Engineer: The target is elongation factor P hydroxylase: MSHAYQDLIKIFNDTFFAEYNTKLELGNDEPIYLPADDAVPYHRIVFARGFYASAMHEIAHWCVAGPQRRLLEDFGYWYEPDGRTEQVQAEFEKVEIRPQAYEWILSLSAGFPFTVSCDNLNGDFEPDRLAFMAKVHQEVVRIFEQGIPPRVEQLSQALREFYQVPELQLCQFEVK

The starting nanobody, numbered sequentially along its chain, is: EVQLVESGGGLVQAGGSLRLSCVASGIDVRDDFLAWYRQPPGNERDWVATIWDDDIDYADSVKGRFTVSRDNAKNTLYLQMNSLEPEDTATYYCWDFWDAIWGQGTLVTVSS

Predicted complex (target, then binder):
């Protein structure tokens, strides 16, 4: 199955624009989330470089973000309380567990391969990729036990309909 | 709708203990990614601790002295502060990562 980011843009916008006043759009080199303002009266999730995986990653962070966070501009950090990343870098793994669990669910809903993103964790000491993926997997298990959150469920259903993917089962989520 | 309210601050002598509370509404403390930060007078906010599910991390300056816990029935996050030092003097805030919400803060003053 071919994965064009243009299809993801259409699916996202059809799913969420009416209820959340939010659109997904292609940007340049850096991701950004832009809340609505007088010039552009809708929120924008801007993903970088035209990669399908990059768009899915930003969507997943948006799905974690609560109502008040969705009113704030974000330059792709999503978790820094005052524009600094210094203290949050030590906790970067924790801030990424839930978003990447959502990304995994959404990626499989599109029939798209999922790979954990460890690039923002540290340049000098590489975290164990399999250990991080296991934590993300534990969060997926928890999500299936408690119920898939509404925005993830809505988009998962839309993606599965478009890509002809059957209902997901927990056994499809493998740590490798 | 999402609201965090800190309490329990006050004046305490060095070596003493204090327990701060953060009562949450609009979120569930069991399922959210929460933190304690502090702002010493005239300085920027410093990270103190984070809690995600059962995983708790502390800043090096407070390890072994501060303990985070929660009471799910009261939807409350706690910070137990022991062996307090004058350098711990700050306004203490709780923070919700997913909704980007600060509490209003509670002042802790540690006298020598």

Analyst: Every structure and every effect on binding described here is computed, not measured.

Engineer: Binder Asp55, in CDR2, lies against target Lys94 and forms a salt bridge with it. Should I expect D55Y to leave binding intact, or change it?

Analyst: Expect a change, much for the worse. No reliable bound structure emerges. Tyrosine is bulky and neutral, so losing the charge pair is a plausible cause. The starting design remains the baseline.

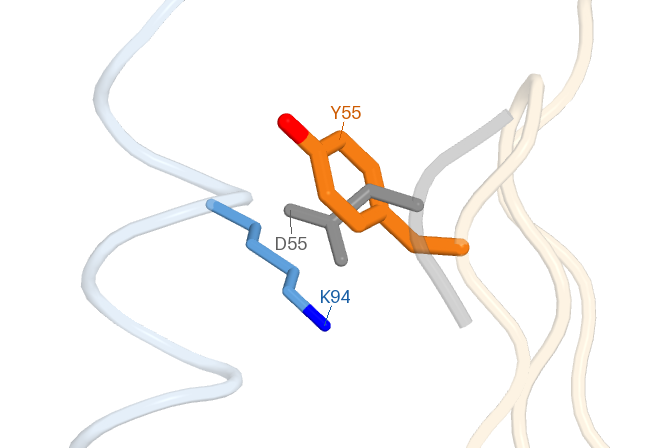
D55Y beside target Lys94, with the old side chain gray, the new one orange and the target blue. The close-ups each come from a single predicted structure, whose polar contacts are dashed; the text goes by what most predictions agree on, which may be fewer bonds.

Engineer: Binder Thr50 touches target Glu91, while Asp99 in CDR3 meets target Gly66 and hydrogen-bonds to the backbone of Gln68 and Arg69. Is it true that T50R with D99I would leave binding unaffected?

Analyst: No, predicted binding drops sharply. The binder cannot be placed with confidence. Arginine may crowd the interface, and isoleucine has no side-chain hydrogen bonds to offer, but either could be responsible.

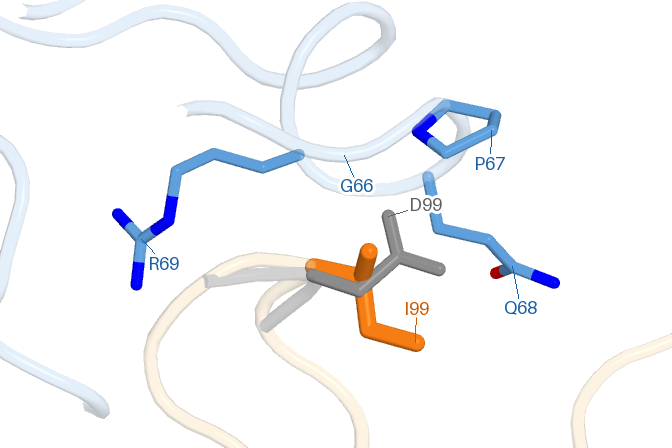
D99I laid onto the earlier design's pose, beside target Gly66 through Arg69.

Engineer: Does D99Q alone, changing the aspartate that holds that target loop, make the binder attach better?

Analyst: No, it is predicted to attach about as before, so Asp99 stays. Glutamine keeps the contact with target Gly66 and the backbone-to-backbone bond with Arg69. The side-chain hydrogen bonds disappear, which suggests they are dispensable here.

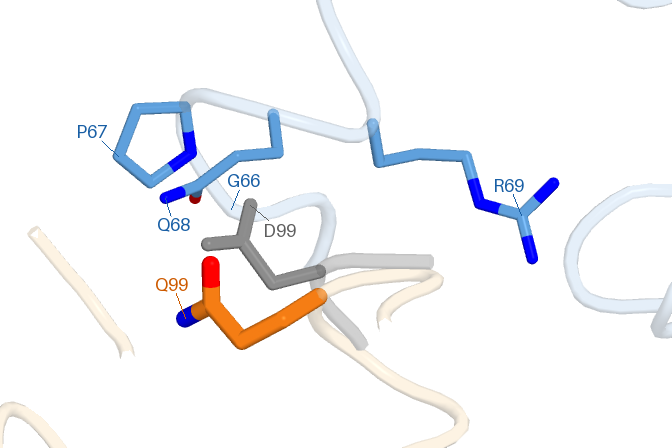
D99Q against target Gly66, Pro67, Gln68 and Arg69.

Engineer: Binder Trp98, in CDR3, touches target Val64, Val95, Arg98 and Pro99, and its backbone bonds to Gly66 and Arg69. Does the W98E variant gain or lose affinity?

Analyst: Neither; modelled affinity is conserved, and Trp98 stays. Glutamate retains target Val64 and Gly66 and forms a salt bridge with Arg98, while binder Trp52 reaches target Ile97. The new charge pair may offset the lost packing.

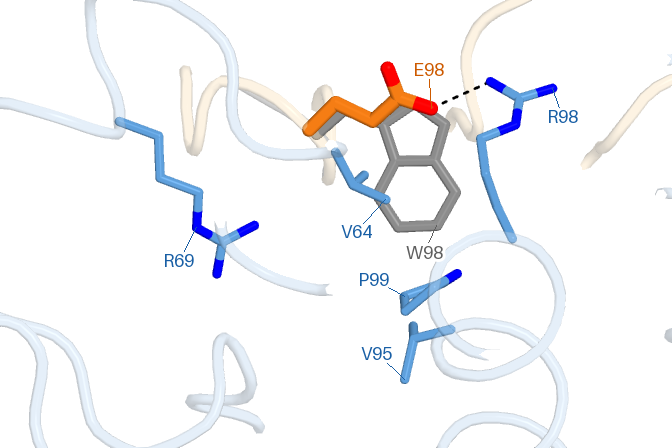
W98E among target Val64, Arg69, Val95, Arg98 and Pro99.

Engineer: Binder Arg30 in CDR1 only grazes target Arg142, and Asp53 in CDR2 has no lasting contact. Should I expect R30S with D53H to change binding?

Analyst: Yes, the prediction is much better, and this becomes the baseline. Ser30 has no stable partner, but His53 rests against target Arg142, and binder Asp31 gains a salt bridge to target Arg98. The added packing may help, as may removing a positive charge near the target's arginines; their shares cannot be separated.

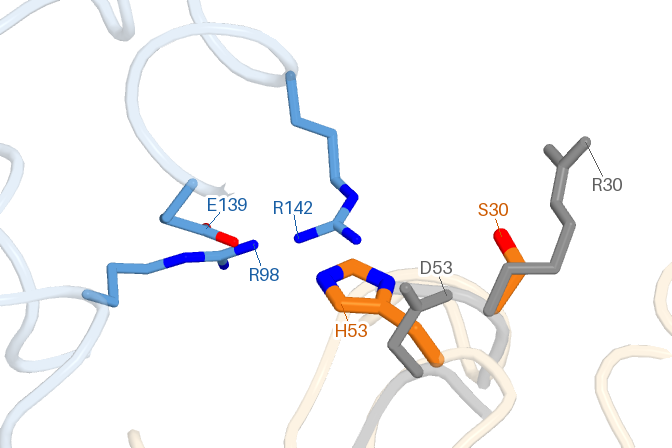
R30S and D53H near target Arg98, Glu139 and Arg142.

Engineer: Binder Phe33, in CDR1, sits against Lys94 and Val95 on a target helix, and binder Asp99 holds the loop around target Gln68. Would F33W with D99W leave binding unaffected?

Analyst: No, computed binding falls steeply, with no dependable bound arrangement. Two large indole rings may be more than these sites can accommodate, though the pair does not show which matters.

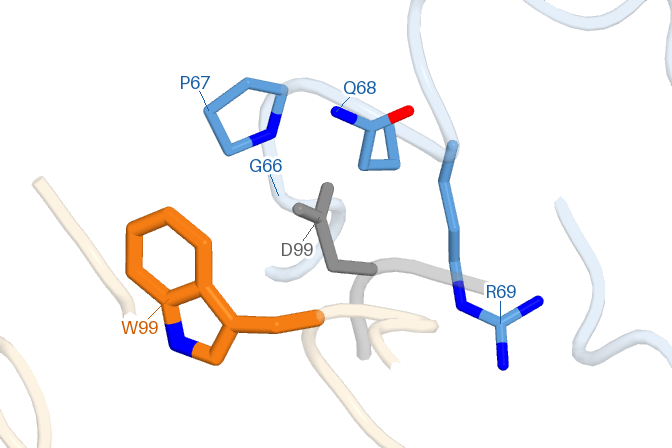
D99W beside the target loop from Gly66 to Arg69.

Engineer: Binder His53 touches target Arg142, and binder Trp98 covers target Val64, Val95 and Arg98. After H53D with W98Y, does the binder attach better?

Analyst: No, it is predicted to attach far less well. Tyr98 still finds target Val64, Arg98 and Pro99 and bonds to the Val95 backbone. Asp53 has no steady partner, and binder Asp31 loses its bridge to target Arg98. Since position 98 tolerates glutamate, I suspect the loss of histidine, but tyrosine could contribute.

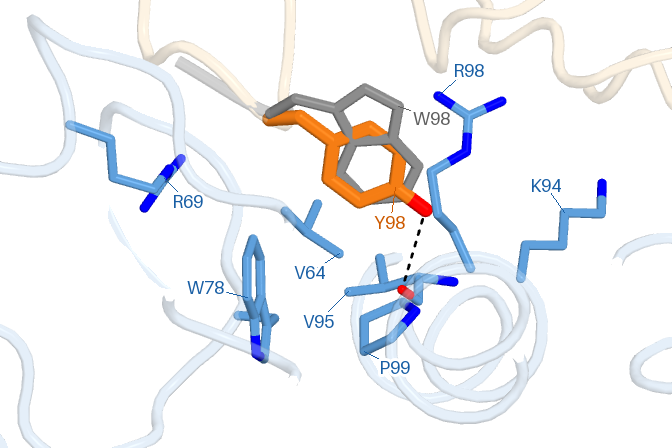
W98Y with surrounding target residues including Val64, Val95, Arg98 and Pro99.

Engineer: Binder Asp55 pairs with target Lys94, and Ile101 in CDR3 touches target Gln68. Does D55G with I101L gain or lose affinity against the baseline?

Analyst: It loses a great deal of predicted affinity. Neither new residue keeps a stable contact, and binder Trp98 loses its backbone bond to target Arg69. The missing salt bridge is again a likely cause, although leucine's effect is not isolated.

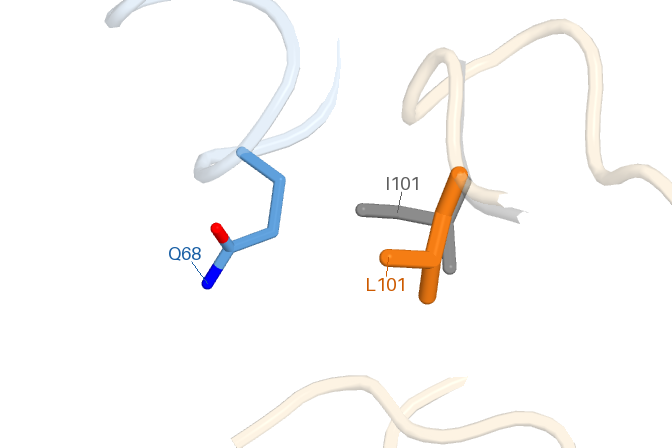
I101L next to target Gln68.

Engineer: Binder Asp57, in CDR2, also forms a salt bridge with target Lys94. Should I expect D57S to leave binding intact, or change it?

Analyst: Expect a change for the better, and Ser57 joins the baseline. It hydrogen-bonds to both target Glu91 and Lys94. In the binder's framework, Tyr37 now meets target Pro81 and Trp47 meets target Val88; CDR3's Trp95 also reaches Pro81. A small neutral hydroxyl probably suits a spot between opposite charges, where aspartate would attract the lysine but repel the glutamate.

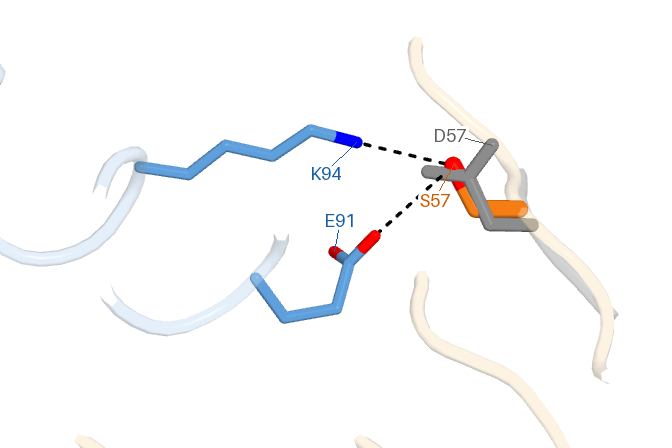
D57S beside target Glu91 and Lys94.

Engineer: With binder Ser57 bonded to those two target residues, is it true that S57N would leave binding unaffected?

Analyst: No, modelled binding drops. Asparagine touches and hydrogen-bonds to target Glu91 but misses Lys94. Some contacts appear elsewhere, while binder His53 loses a bond to target Glu139 and CDR3 loses backbone bonds to target Gly66 and Arg69. The longer amide seems less able to serve both partners.

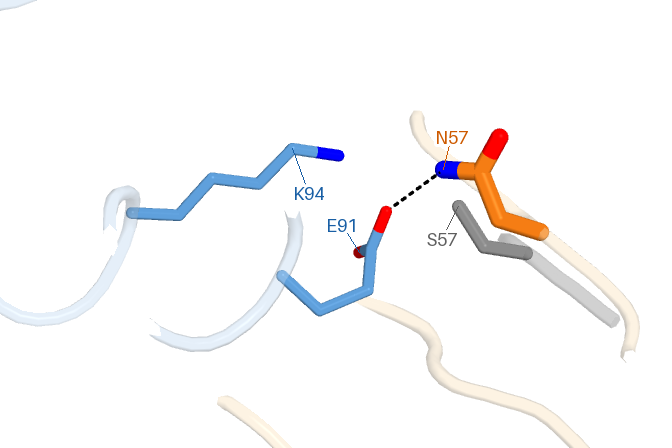
S57N with target Glu91 and Lys94.

Engineer: Binder Asp55 still bridges to target Lys94, and binder Asp99 lies along target Gly66 through Arg69. Can you say whether D55W with D99L attaches better?

Analyst: It attaches far less well in the prediction, and its placement is too uncertain to read contacts from. Both substitutions put hydrophobic groups at polar sites. The Asp55 loss could be sufficient, judging by D55Y, but leucine may add to it.

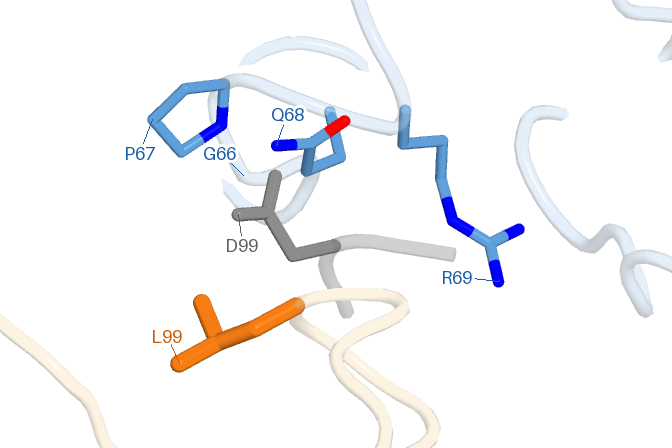
D99L alongside target Gly66, Pro67, Gln68 and Arg69.

Engineer: Binder Asp31, in CDR1, pairs with target Arg98, and binder Ser57 links target Glu91 and Lys94. Explain whether D31W with S57R gains or loses affinity.

Analyst: It loses predicted affinity. Trp31 spreads over target Arg98, Arg142, Ile143 and Gln146 and makes a backbone bond to Arg98, but the salt bridge is gone. Arg57 puts a positive charge close to target Lys94. The electrostatic costs may outweigh the extra packing.

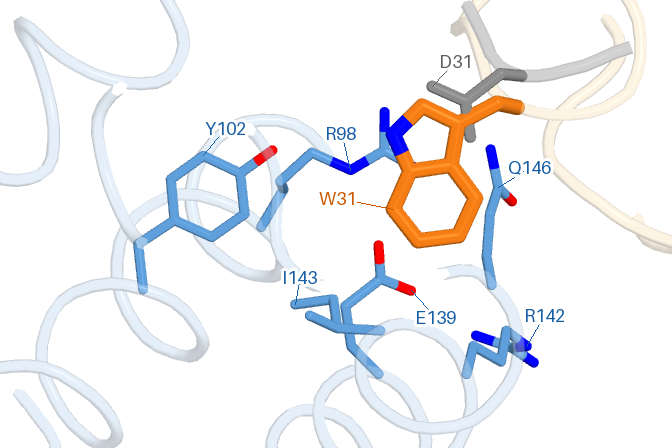
D31W among target Arg98, Tyr102, Glu139, Arg142, Ile143 and Gln146.

Engineer: Binder Phe33 rests on target Lys94 and Val95, and binder Ile101 on target Gln68. Should I expect F33N with I101V to leave binding intact?

Analyst: No, expect it to become much worse. Asn33 hydrogen-bonds to the backbone of target Lys94 but gives up the ring's packing. Val101 still touches target Gln68, although binder Asp99 lets go of that residue. I would infer that the missing ring matters more, without excluding valine.

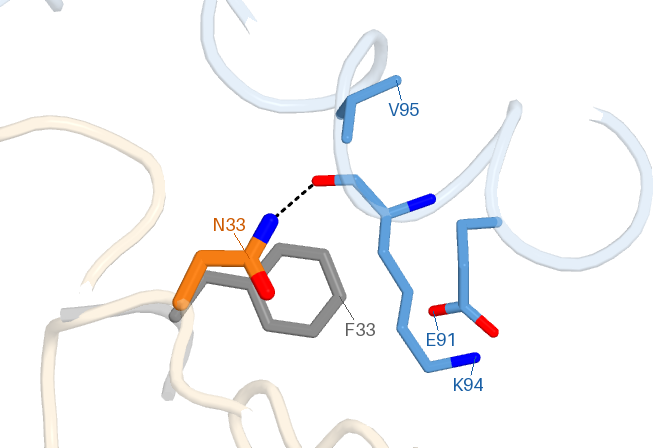
F33N near target Glu91, Lys94 and Val95.

Engineer: Binder Asp55 pairs with target Lys94, and binder Trp98 lies over target Val64, Val95 and Arg98. Is it true that D55E with W98S would leave binding unaffected?

Analyst: Yes, computed binding is essentially unaffected, and the baseline stays. Glu55 preserves the salt bridge, while Ser98 keeps only the backbone bond to target Gly66. Binder Phe33, Tyr37 and Thr50 pick up target Phe92, which may compensate. This suggests that charge matters at 55, while the large ring at 98 is replaceable.

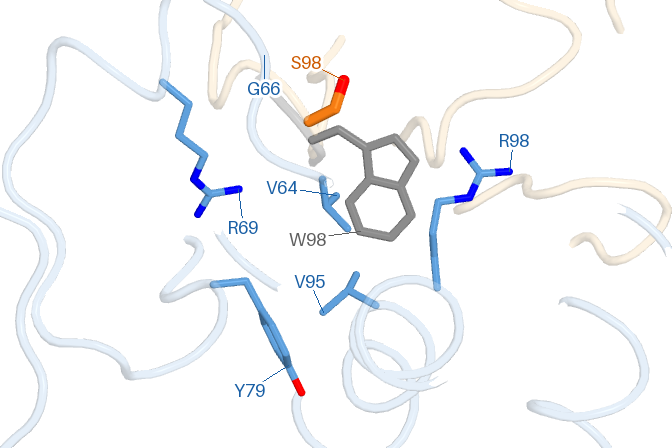
W98S among target Val64, Gly66, Arg69, Tyr79, Val95 and Arg98.

Engineer: Binder Ala100, in CDR3, touches target Arg69, and binder Phe33 covers target Lys94 and Val95. After F33V with A100D, does the binder attach better?

Analyst: No, predicted attachment is far weaker, with no trustworthy structure. Valine may be too short to replace the ring, and aspartate may fit poorly despite the nearby arginine. There are no contacts to settle it.

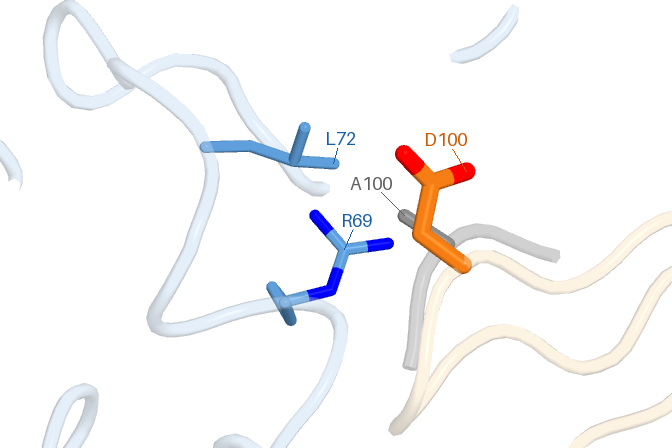
A100D beside target Arg69 and Leu72.

Engineer: Binder Ser57 offers a hydroxyl to target Glu91 and Lys94. Does the S57Y variant gain or lose affinity?

Analyst: It loses heavily in modelled affinity. Tyrosine touches both residues and hydrogen-bonds to Lys94, but binder Asp55 loses its salt bridge to that lysine. The ring probably gains its contacts at its neighbor's expense.

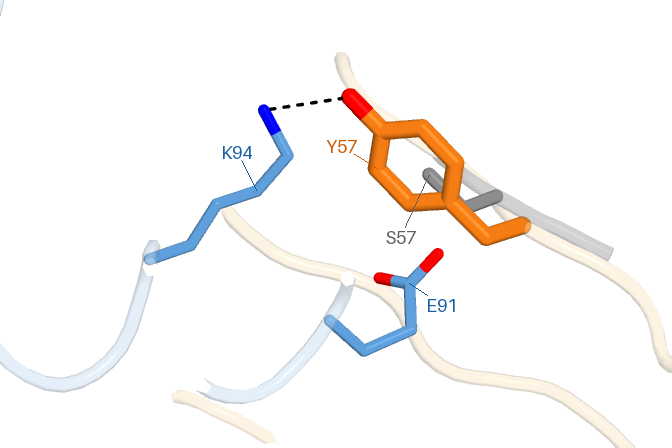
S57Y against target Glu91 and Lys94.

Engineer: Should I expect F33W alone, changing the binder ring that meets target Lys94 and Val95, to leave binding intact or change it?

Analyst: Expect a large change for the worse. Tryptophan touches the same residues, so its own contacts do not explain the drop. Despite some gains elsewhere, binder Trp47, Ser57 and Phe97 lose contacts with target Glu91, Lys94 and Val95, respectively. The larger ring may disturb the surrounding fit.

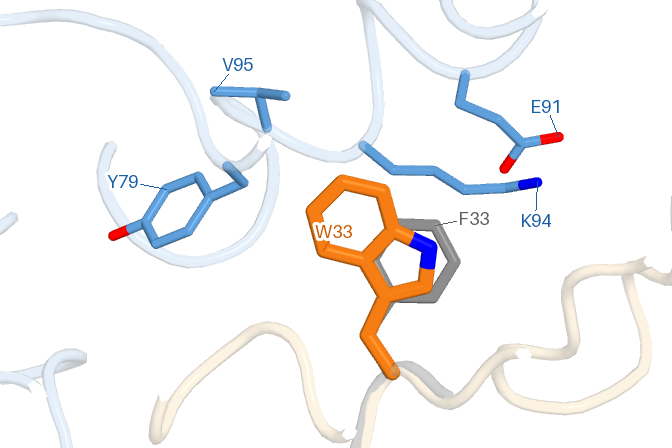
F33W with target Tyr79, Glu91, Lys94 and Val95.

Engineer: Binder Phe97, in CDR3, touches target Pro81 and Val95 and bonds through its backbone to Arg69. Binder Asp99 holds target Gly66 through Arg69. Would F97S with D99E leave binding unaffected?

Analyst: No, predicted binding rises, and both substitutions enter the baseline. Ser97 keeps the backbone bond without the ring's packing, Glu99 reproduces aspartate's contacts, and binder Trp98 loses its backbone bond to target Arg69. These contacts do not explain the gain, and neither substitution can take sole credit.

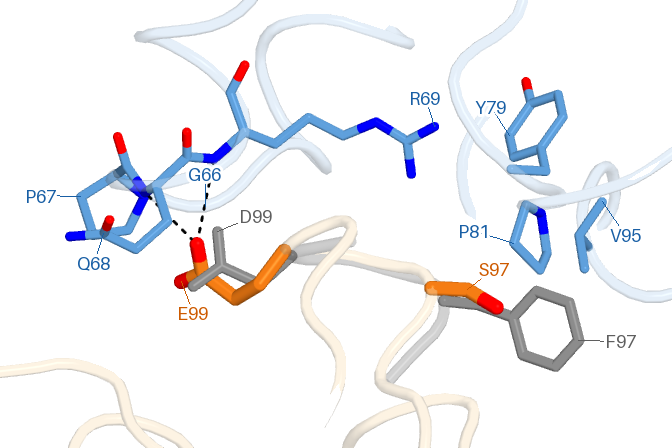
F97S and D99E near target Gly66 through Arg69, Tyr79, Pro81 and Val95.

Engineer: Which design comes out best overall?

Analyst: The one carrying R30S, D53H, D57S, F97S and D99E, predicted to bind far better than the start, with a confidently modelled interface: EVQLVESGGGLVQAGGSLRLSCVASGIDVSDDFLAWYRQPPGNERDWVATIWHDDISYADSVKGRFTVSRDNAKNTLYLQMNSLEPEDTATYYCWDSWEAIWGQGTLVTVSS

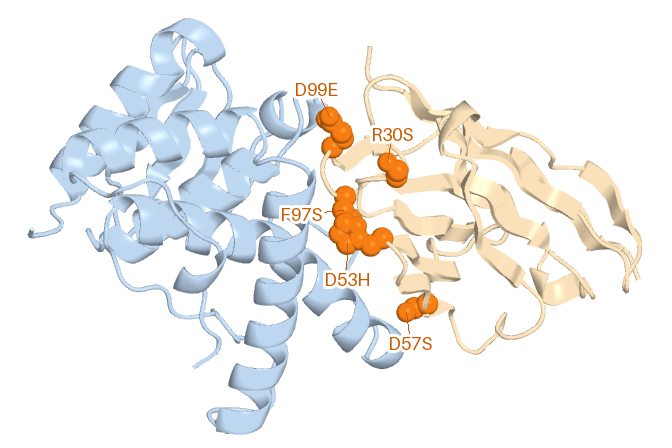
The whole final complex, with the target pale blue, the binder pale orange and side chains that differ from the start as orange spheres.

Engineer: What does this target want from a binder?

Analyst: The predictions favor a close fit around target Glu91, Lys94 and Val95. That means phenylalanine at binder position 33, an acidic side chain at 55 to pair with the lysine, and a small hydroxyl at 57 to reach both charged residues. They also favor binder Asp31 facing target Arg98 and His53 facing target Glu139 and Arg142, alongside Ser30, though that evidence comes from paired substitutions.

CDR3 holds the target loop around Gly66 and Arg69 largely through backbone bonds. Binder position 98 accepts quite different side chains, while 99 does well with aspartate, glutamine or, together with Ser97, glutamate. Binder Tyr37, Trp95 and Trp102 surround target Pro81, and binder Trp47 and Trp52 add packing, but no variant tests those residues.

The predictions argue against removing the charge at 55, enlarging Ser57, or swapping Phe33 for tryptophan. Smaller residues at 33 and hydrophobic ones at 99 also fare badly, although they appear only in combinations. Extra contacts are not favored when they come at the cost of the arrangement around target Lys94.